# Nanobody replacements against a trafficking protein particle complex subunit 13 domain

The target is the trafficking protein particle complex subunit 13 N-terminal domain-containing protein of *Rubroshorea leprosula*.

Target sequence: MGLSGLLVLPQSFGAIYLGETFCSYISINNSSNYEVRDIIIKAEIQTERQRILLLDTSKSPVESIRAGGRYDFIVEHDVKELGAHTPVCTALYNDGDGERKYLPQFFKFIVSNPLSVRTKVRAVKVG

Starting nanobody (binder), numbered sequentially: EVQLVESGGGVVQPGGSLRLSCAASGSIINGFTSAWYRQAPGKQRELVALIDHDGETWSADSVKGRFTISRVNAKDTVYLQMNSLRPEDTALYYCYMFVISPADESEYWGQGTLVTVSS

A model of the two together, with the target as the first chain:
Amino acid sequence: MGLSGLLVLPQSFGAIYLGETFCSYISINNSSNYEVRDIIIKAEIQTERQRILLLDTSKSPVESIRAGGRYDFIVEHDVKELGAHTPVCTALYNDGDGERKYLPQFFKFIVSNPLSVRTKVRAVKVG
Amino acid sequence: EVQLVESGGGVVQPGGSLRLSCAASGSIINGFTSAWYRQAPGKQRELVALIDHDGETWSADSVKGRFTISRVNAKDTVYLQMNSLRPEDTALYYCYMFVISPADESEYWGQGTLVTVSS
Repeated sequence: MGLSGLLVLPQSFGAIYLGETFCSYISINNSSNYEVRDIIIKAEIQTERQRILLLDTSKSPVESIRAGGRYDFIVEHDVKELGAHTPVCTALYNDGDGERKYLPQFFKFIVSNPLSVRTKVRAVKVG
Repeated sequence: EVQLVESGGGVVQPGGSLRLSCAASGSIINGFTSAWYRQAPGKQRELVALIDHDGETWSADSVKGRFTISRVNAKDTVYLQMNSLRPEDTALYYCYMFVISPADESEYWGQGTLVTVSS
């Protein structure tokens, strides 16, 4: 019982090529029947070489998400590395009883080098 | 596959200290978040302390100032230093890790280590 997250992948093309822009729509939904508060959201992409920060609300937490409400944002990253990429979105929040809860979400994609092909990947809305 | 091995639980007097440790094994690529939860008899499991991949920490108000979570640089071991223990800290303590692994499963739990604080 608590927050449920929906991390919407960009268009499902199966491949993202070097030099393209990763875009993702992220929706954090409060599907519970109580308000959640003091939400710290962190979104990043982890690659084989580094962690790329996309969003960090730790210094200005989202104050609350009402029952049935949501918090939405868009993240973008110009892809400059080959290999596995793992977008991660996490939330640390107070539930209706004041208990602190942790919600992680992730997915994976592989970046390839098709010589000189360029493609832009677009965010999709929660649907 | 990641396996979490906990140690350091035991029986201690009020005001005493214990240090819990949790070692992760298997094919760990990157430890993302580590945490300690506890479950007292008849209660729901609750988050006690958390440390993320940037080293930022959080601890519950009930243990703030008394419990400290930390992690060794290798990201395979996390600790919970418990000071000024009280009887209400008596619980089964679970190690939790969110990791990126080849097996696609990202959340792991230890089997728990018992802490009993009694006079």

All structures and outcomes here are computed rather than measured, with each effect reflecting how a predicted interface scores.

## Round 1

The binder receives tyrosine in place of Phe98 and threonine in place of Ile100, which together cover target Thr86, Val88, Pro104 and Phe106. The variant scores far below the starting design, which remains the current lead. Tyr98 loses Phe106, and Thr100 trades its packing for a hydrogen bond to target Gln46. Added polarity probably suits this largely nonpolar patch poorly.

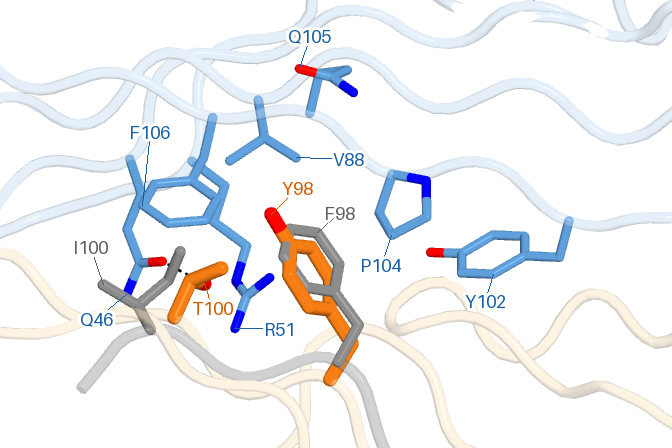
Tyrosine in place of Phe98 and threonine in place of Ile100 (old side chains gray, new orange), with target Gln46, Val88, Pro104 and Phe106 (blue). Dashes in these pictures mark polar contacts in a single prediction; the text goes by what most predictions agree on, which may be fewer bonds.

## Round 2

Glycine goes in place of Asp104, which grazes target Phe106 and Lys108, and alanine in place of Glu105, which has no stable contact. The modelled interaction gets stronger, and both replacements are carried forward. The Gly104 backbone hydrogen-bonds to target Thr86, and Ala105 rests on Phe106. Smaller, uncharged residues may let the CDR3 loop settle closer.

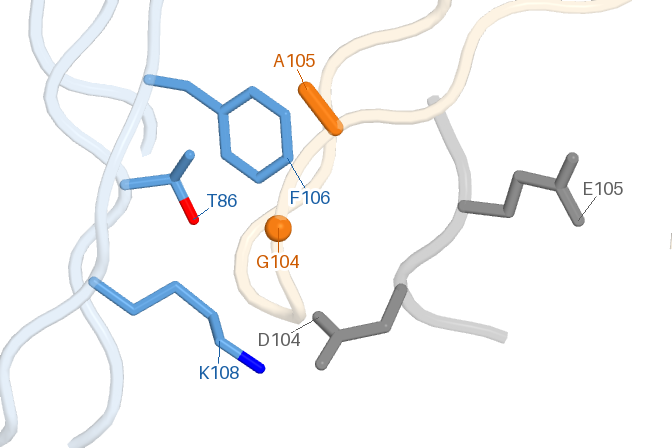
Glycine in place of Asp104 and alanine in place of Glu105 near target Thr86, Phe106 and Lys108, with the old binder overlaid on the new pose.

## Round 3

This round puts serine in place of Phe98, which contacts target Val88, Pro104 and Phe106, and leucine in place of Ile100, which contacts target Gln46 and Val88. The pair is predicted to diminish binding greatly. Leu100 reaches more of the target, but Ser98 only brushes Phe106, suggesting that the extra contacts cannot offset the missing ring.

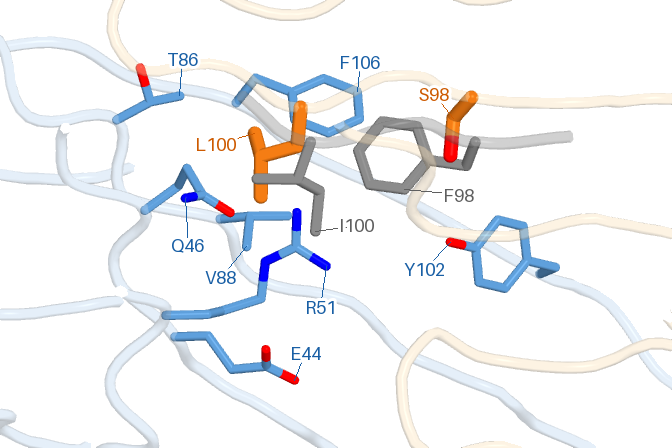
Serine in place of Phe98 and leucine in place of Ile100, with target Gln46, Val88 and Phe106.

## Round 4

Isoleucine is tried in place of Gly31, which lacks a lasting contact, with aspartate in place of Trp58, which lies against target Arg100. The variant outperforms the current lead in silico and succeeds it. Asp58 forms a salt bridge with Arg100 and touches target Leu92. Charge pairing is a plausible cause, although Ile31, itself without a steady contact, might contribute to the added packing of binder Phe32.

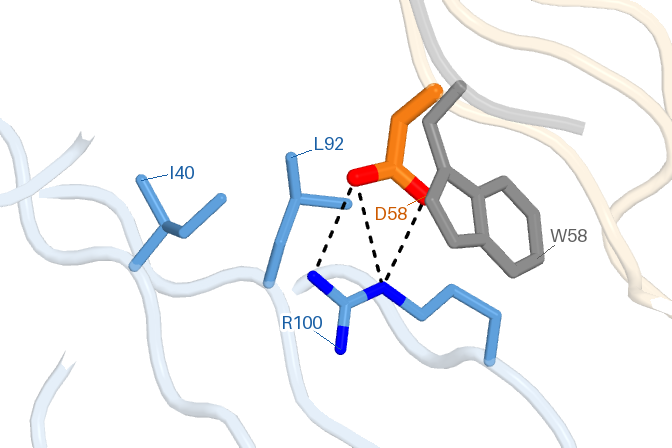
Aspartate in place of Trp58, with target Leu92 and Arg100.

## Round 5

Tyrosine goes in place of Phe32, which sits on target Lys42, Glu44, Val88 and Thr90, and arginine in place of the unengaged Ser101. The result scores about level with the current lead and is not kept. Tyr32 hydrogen-bonds to Glu44 but leaves Val88 and Thr90, while the Arg101 backbone bonds to target Thr86. Gains and losses may cancel.

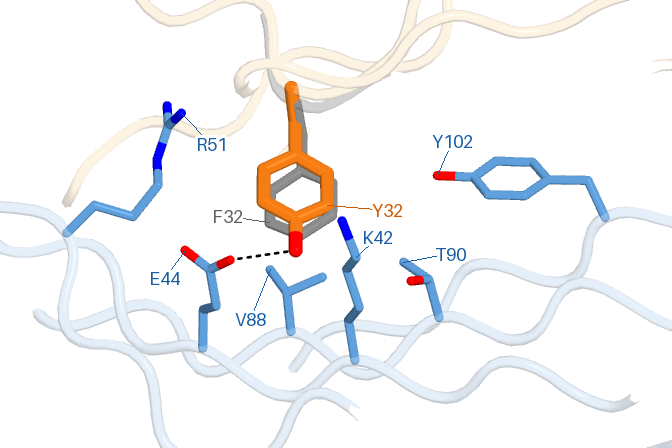
Tyrosine in place of Phe32, with target Glu44, Arg51 and Val88.

## Round 6

The replacements are glycine in place of Ile29, which touches target Gln46, and leucine in place of Asp58, which meets target Leu92 and Arg100. The modelled interaction gets weaker. Gly29 makes no steady contact, and Leu58 stays against Arg100 without a salt bridge. Either loss could be responsible.

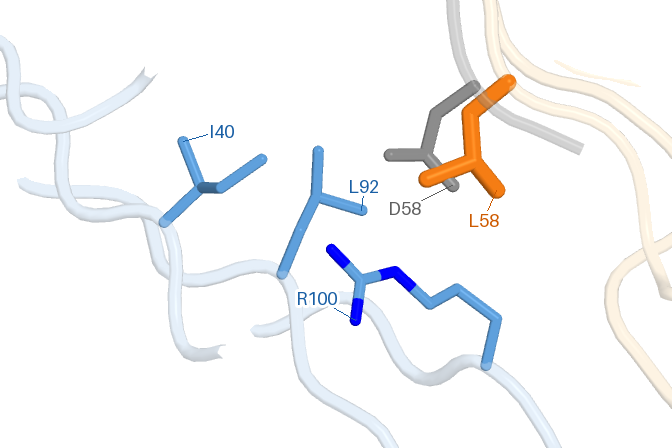
Leucine in place of Asp58, with target Leu92 and Arg100.

## Round 7

Tyrosine is placed in the binder in place of Thr33, which hydrogen-bonds to target Tyr102, along with methionine in place of Ile100, which touches target Gln46. This design underperforms by a wide margin in silico. Met100 adds target Thr86. Tyr33 lies against target Thr90 and Tyr102 without the hydrogen bond, and binder Leu50 loses Tyr102, so the larger ring may disrupt a close fit.

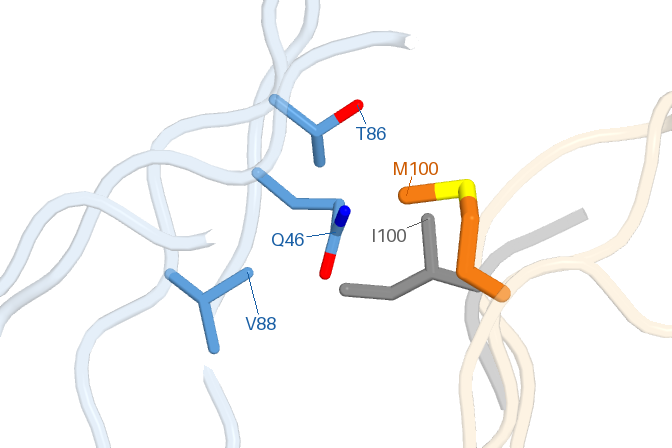
Methionine in place of Ile100, with target Gln46, Thr86 and Val88.

## Round 8

Asparagine goes in place of Asp52, a salt-bridge partner of target Lys42, and phenylalanine in place of Tyr96, which leans on target Tyr102. Predicted binding is essentially unchanged, and the current lead stands. Both new residues pack against the same partners, so neither this salt bridge nor the hydroxyl appears essential.

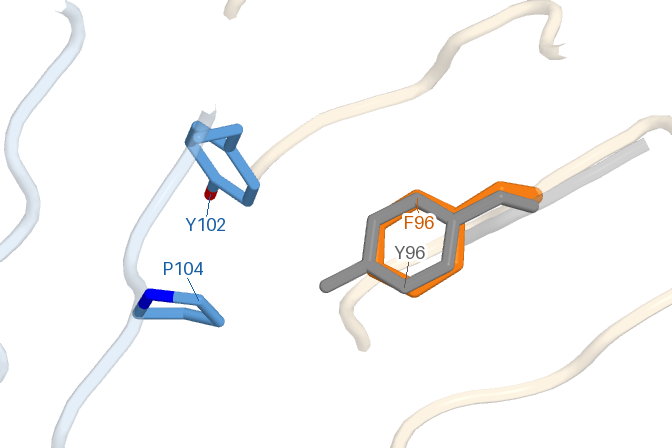
Phenylalanine in place of Tyr96, with target Tyr102 and Pro104.

## Round 9

Phenylalanine in place of Tyr96, beside target Tyr102, now accompanies isoleucine in place of Phe98, which covers target Val88, Thr90, Pro104 and Phe106. The variant scores on a par with the current lead and is set aside. Phe96 keeps Tyr102, and Ile98 meets Tyr102, Pro104 and Phe106. Position 98 seems to need nonpolar bulk more than aromaticity.

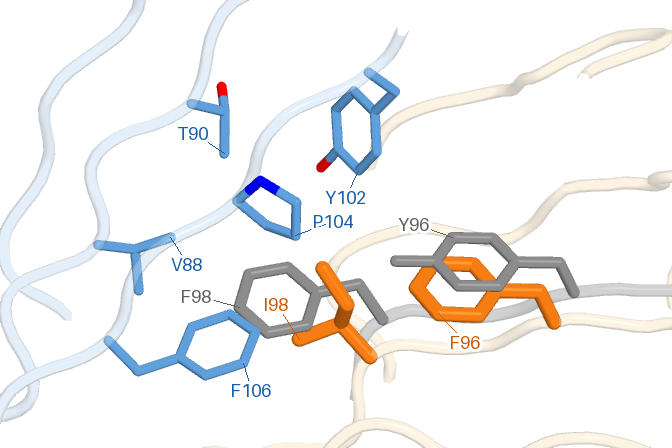
Phenylalanine in place of Tyr96 and isoleucine in place of Phe98, with target Tyr102, Pro104 and Phe106.

## Round 10

The binder takes valine in place of Ile100, which touches target Gln46, and arginine in place of Ser101, which has no regular partner. The pair is predicted to boost binding and joins the current lead. Val100 contacts target Gln46, Thr86 and Val88, while the backbones of binder Arg101 and Pro102 hydrogen-bond to target Thr86 and His85, respectively. Those bonds also appear in round 5 without a gain, so the benefit may depend on combining them with compact packing.

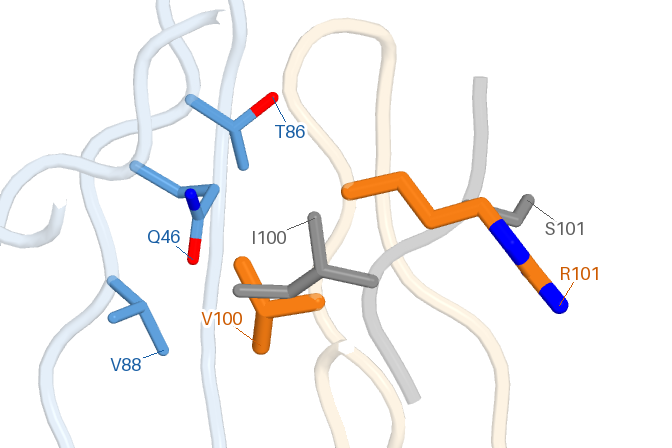
Valine in place of Ile100 and arginine in place of Ser101, with target Gln46, Thr86 and Val88.

## Round 11

Aspartate goes in place of His53, which hydrogen-bonds to target Glu44 and touches target Arg51, and leucine in place of Ala105, which rests on target Phe106. The modelled interaction gets much weaker. Asp53 forms salt bridges with target Lys42 and Arg51 but sits near the like-charged Glu44. Leu105 reaches target Thr86 as binder Val100 loses it. Repulsion, crowding or both may outweigh the new bridges.

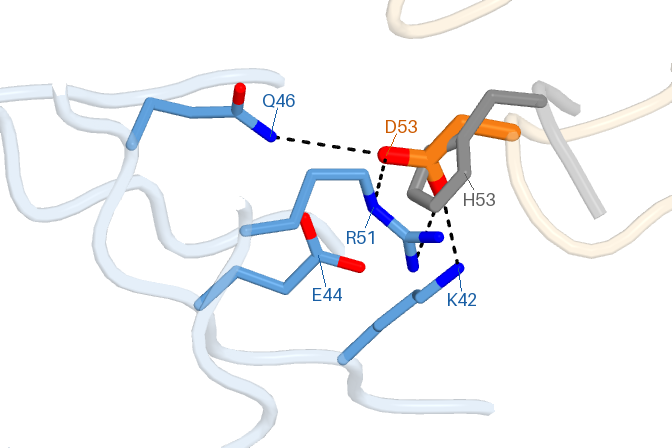
Aspartate in place of His53, with target Lys42, Glu44 and Arg51.

## Round 12

This round tests phenylalanine in place of Ile31, whose backbone bonds to target Arg51, and glycine in place of Asp54, which pairs with target Lys42. In silico performance is similar, and neither is retained. Phe31 only skims Arg51, and Gly54 is out of steady contact. Relief of repulsion from target Glu44 and Asp56 may balance the lost salt bridge.

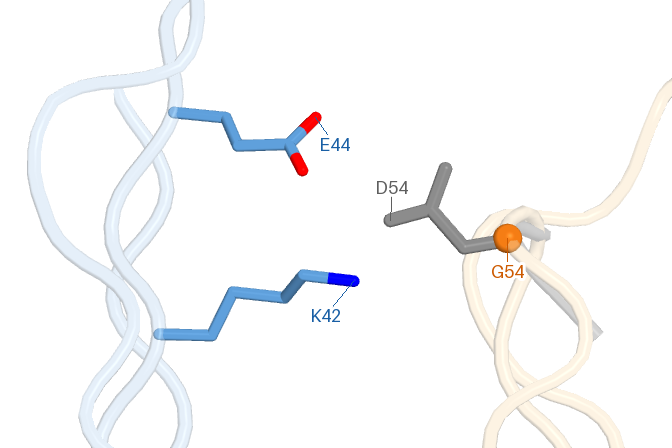
Glycine in place of Asp54, with target Lys42 and Glu44.

## Round 13

Tyrosine in place of Phe32, which contacts target Lys42, Glu44, Val88 and Thr90, is paired with glutamine in place of Glu107, which grazes target Pro104. The modelled interaction holds steady, leaving the current lead unchanged. Tyr32 hydrogen-bonds to Glu44 and keeps Val88 and Thr90, while Gln107 remains peripheral. Either ring seems acceptable at position 32.

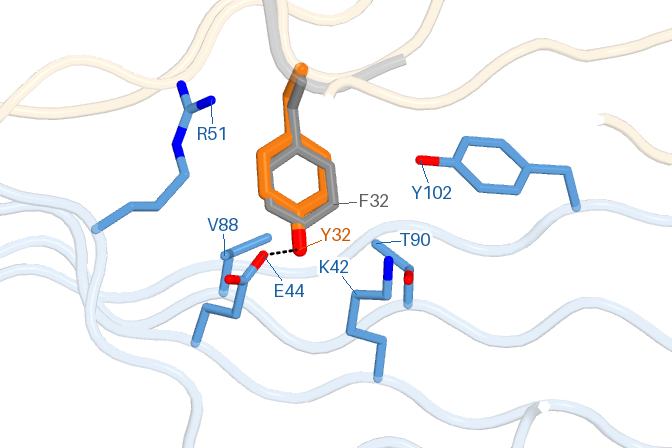
Tyrosine in place of Phe32, with target Glu44, Val88 and Thr90.

## Round 14

Glycine goes in place of Leu50, which lies on target Leu92 and Tyr102, and tyrosine in place of Asp52, the partner of target Lys42. The variant scores about the same and is not adopted. Gly50 loses both contacts, but Tyr52 covers Lys42 and Leu92, perhaps compensating.

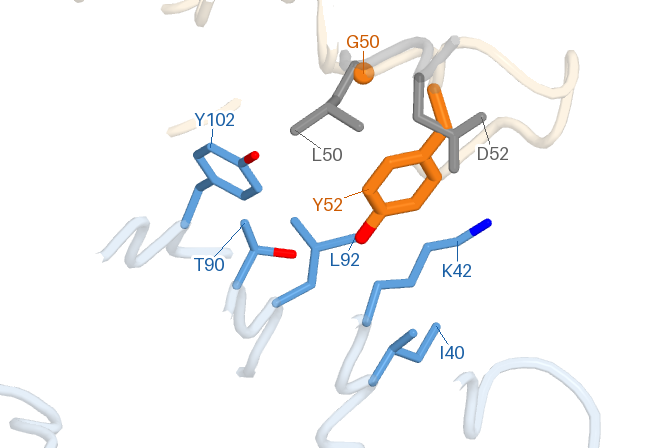
Glycine in place of Leu50 and tyrosine in place of Asp52, with target Lys42, Leu92 and Tyr102.

## Round 15

The replacements are threonine in place of Ile31, backbone-bonded to target Arg51, and methionine in place of Leu50, which contacts target Leu92 and Tyr102. Predicted binding hardly moves, and the current lead stays. Met50 preserves the nonpolar packing, while Thr31 scarcely reaches Arg51, suggesting that the backbone bond matters little.

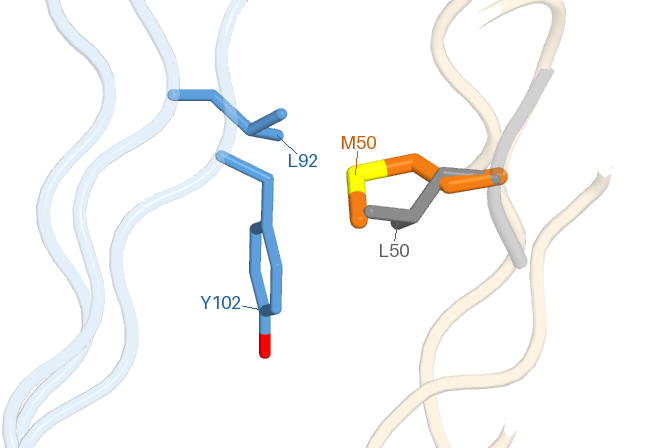
Methionine in place of Leu50, with target Leu92 and Tyr102.

## Round 16

Serine goes in place of Asp54, which bridges to target Lys42, and aspartate in place of Ser59, which brushes target Arg100. The design roughly matches the current lead in silico and is not carried forward. Ser54 has only marginal contact with Lys42, and Asp59 finds no partner. As in round 12, a charge at position 54 may bring little net benefit beside the target's acidic residues.

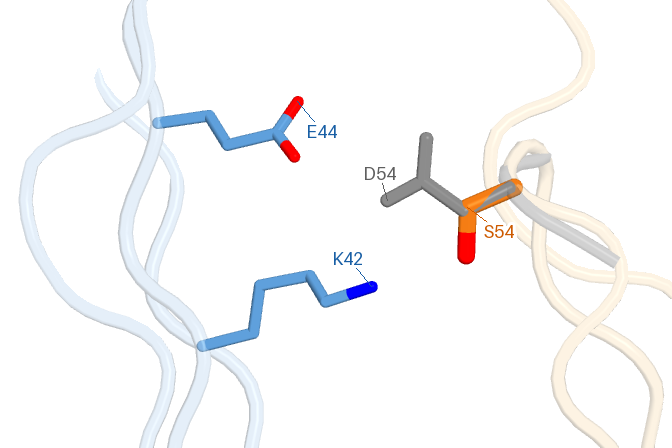
Serine in place of Asp54, with target Lys42 and Glu44.

## Round 17

Leucine is tried in place of Asp52, which pairs with target Lys42, with glycine in place of Val100, which contacts target Gln46, Thr86 and Val88. The pair is predicted to diminish binding. Leu52 still touches Lys42, but Gly100 loses all three contacts. Because other variants tolerate losing Asp52, the missing valine is the likelier cause.

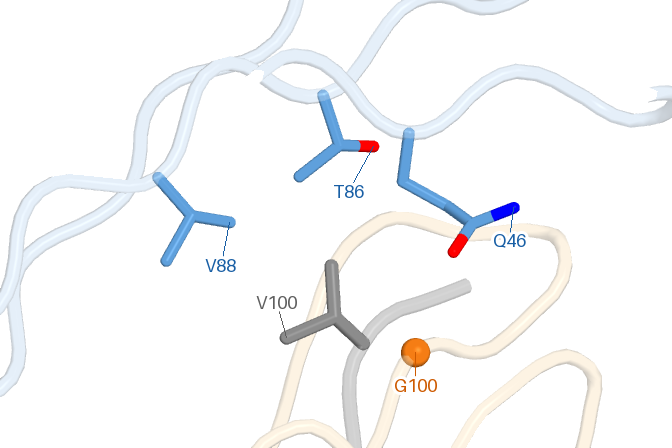
Glycine in place of Val100, with target Gln46, Thr86 and Val88.

## Round 18

Proline goes in place of Ser59, at the fringe of target Arg100, and serine in place of Phe98, which sits on target Val88 and Pro104. The variant scores below the current lead. Pro59 makes no stable contact, and Ser98 packs only against target Phe106. Together with round 3, this points to a need for nonpolar bulk at position 98.

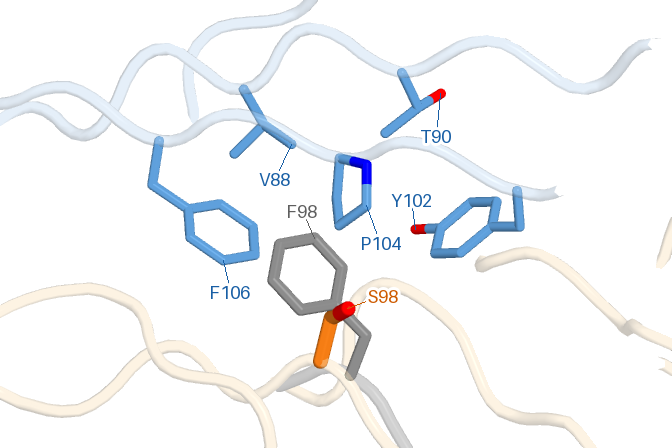
Serine in place of Phe98, with target Val88, Pro104 and Phe106.

## Final design and target preferences

The best design comes from round 10 and scores far above the start, with a confidently predicted interface. It carries the new residues Ile31, Asp58, Val100, Arg101, Gly104 and Ala105.

Final sequence: EVQLVESGGGVVQPGGSLRLSCAASGSIINIFTSAWYRQAPGKQRELVALIDHDGETDSADSVKGRFTISRVNAKDTVYLQMNSLRPEDTALYYCYMFVVRPAGASEYWGQGTLVTVSS

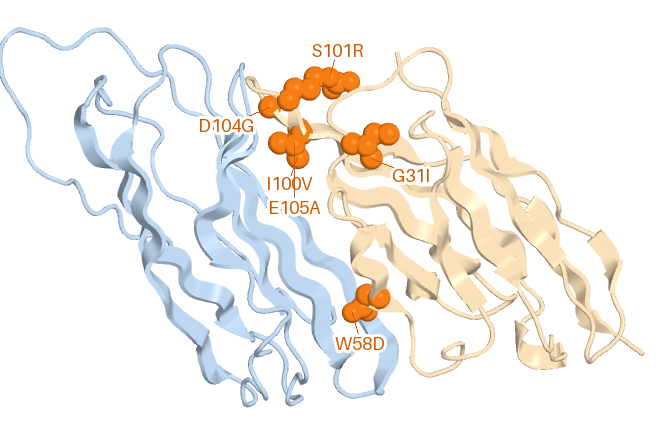
The final complex, with the target pale blue, the binder pale orange and the side chains that differ from the start as orange spheres.

Because replacements come in pairs, preferences at single positions are inferences. In CDR3, the predictions favor phenylalanine or isoleucine at binder position 98, over target Pro104, and a compact valine at 100, against target Gln46, Thr86 and Val88. They also favor small, neutral residues at 104 and 105, with the loop backbone bonding to target His85 and Thr86.

Elsewhere, the favored binder has an aromatic ring at 32, threonine at 33 for target Tyr102, histidine at 53 for target Glu44 and aspartate at 58 for target Arg100. Binder positions 31, 50, 52 and 54 appear more permissive. The predictions argue against polar groups at 98, threonine or glycine at 100, a bulky ring at 33, and an acid at 53 combined with a larger residue at 105.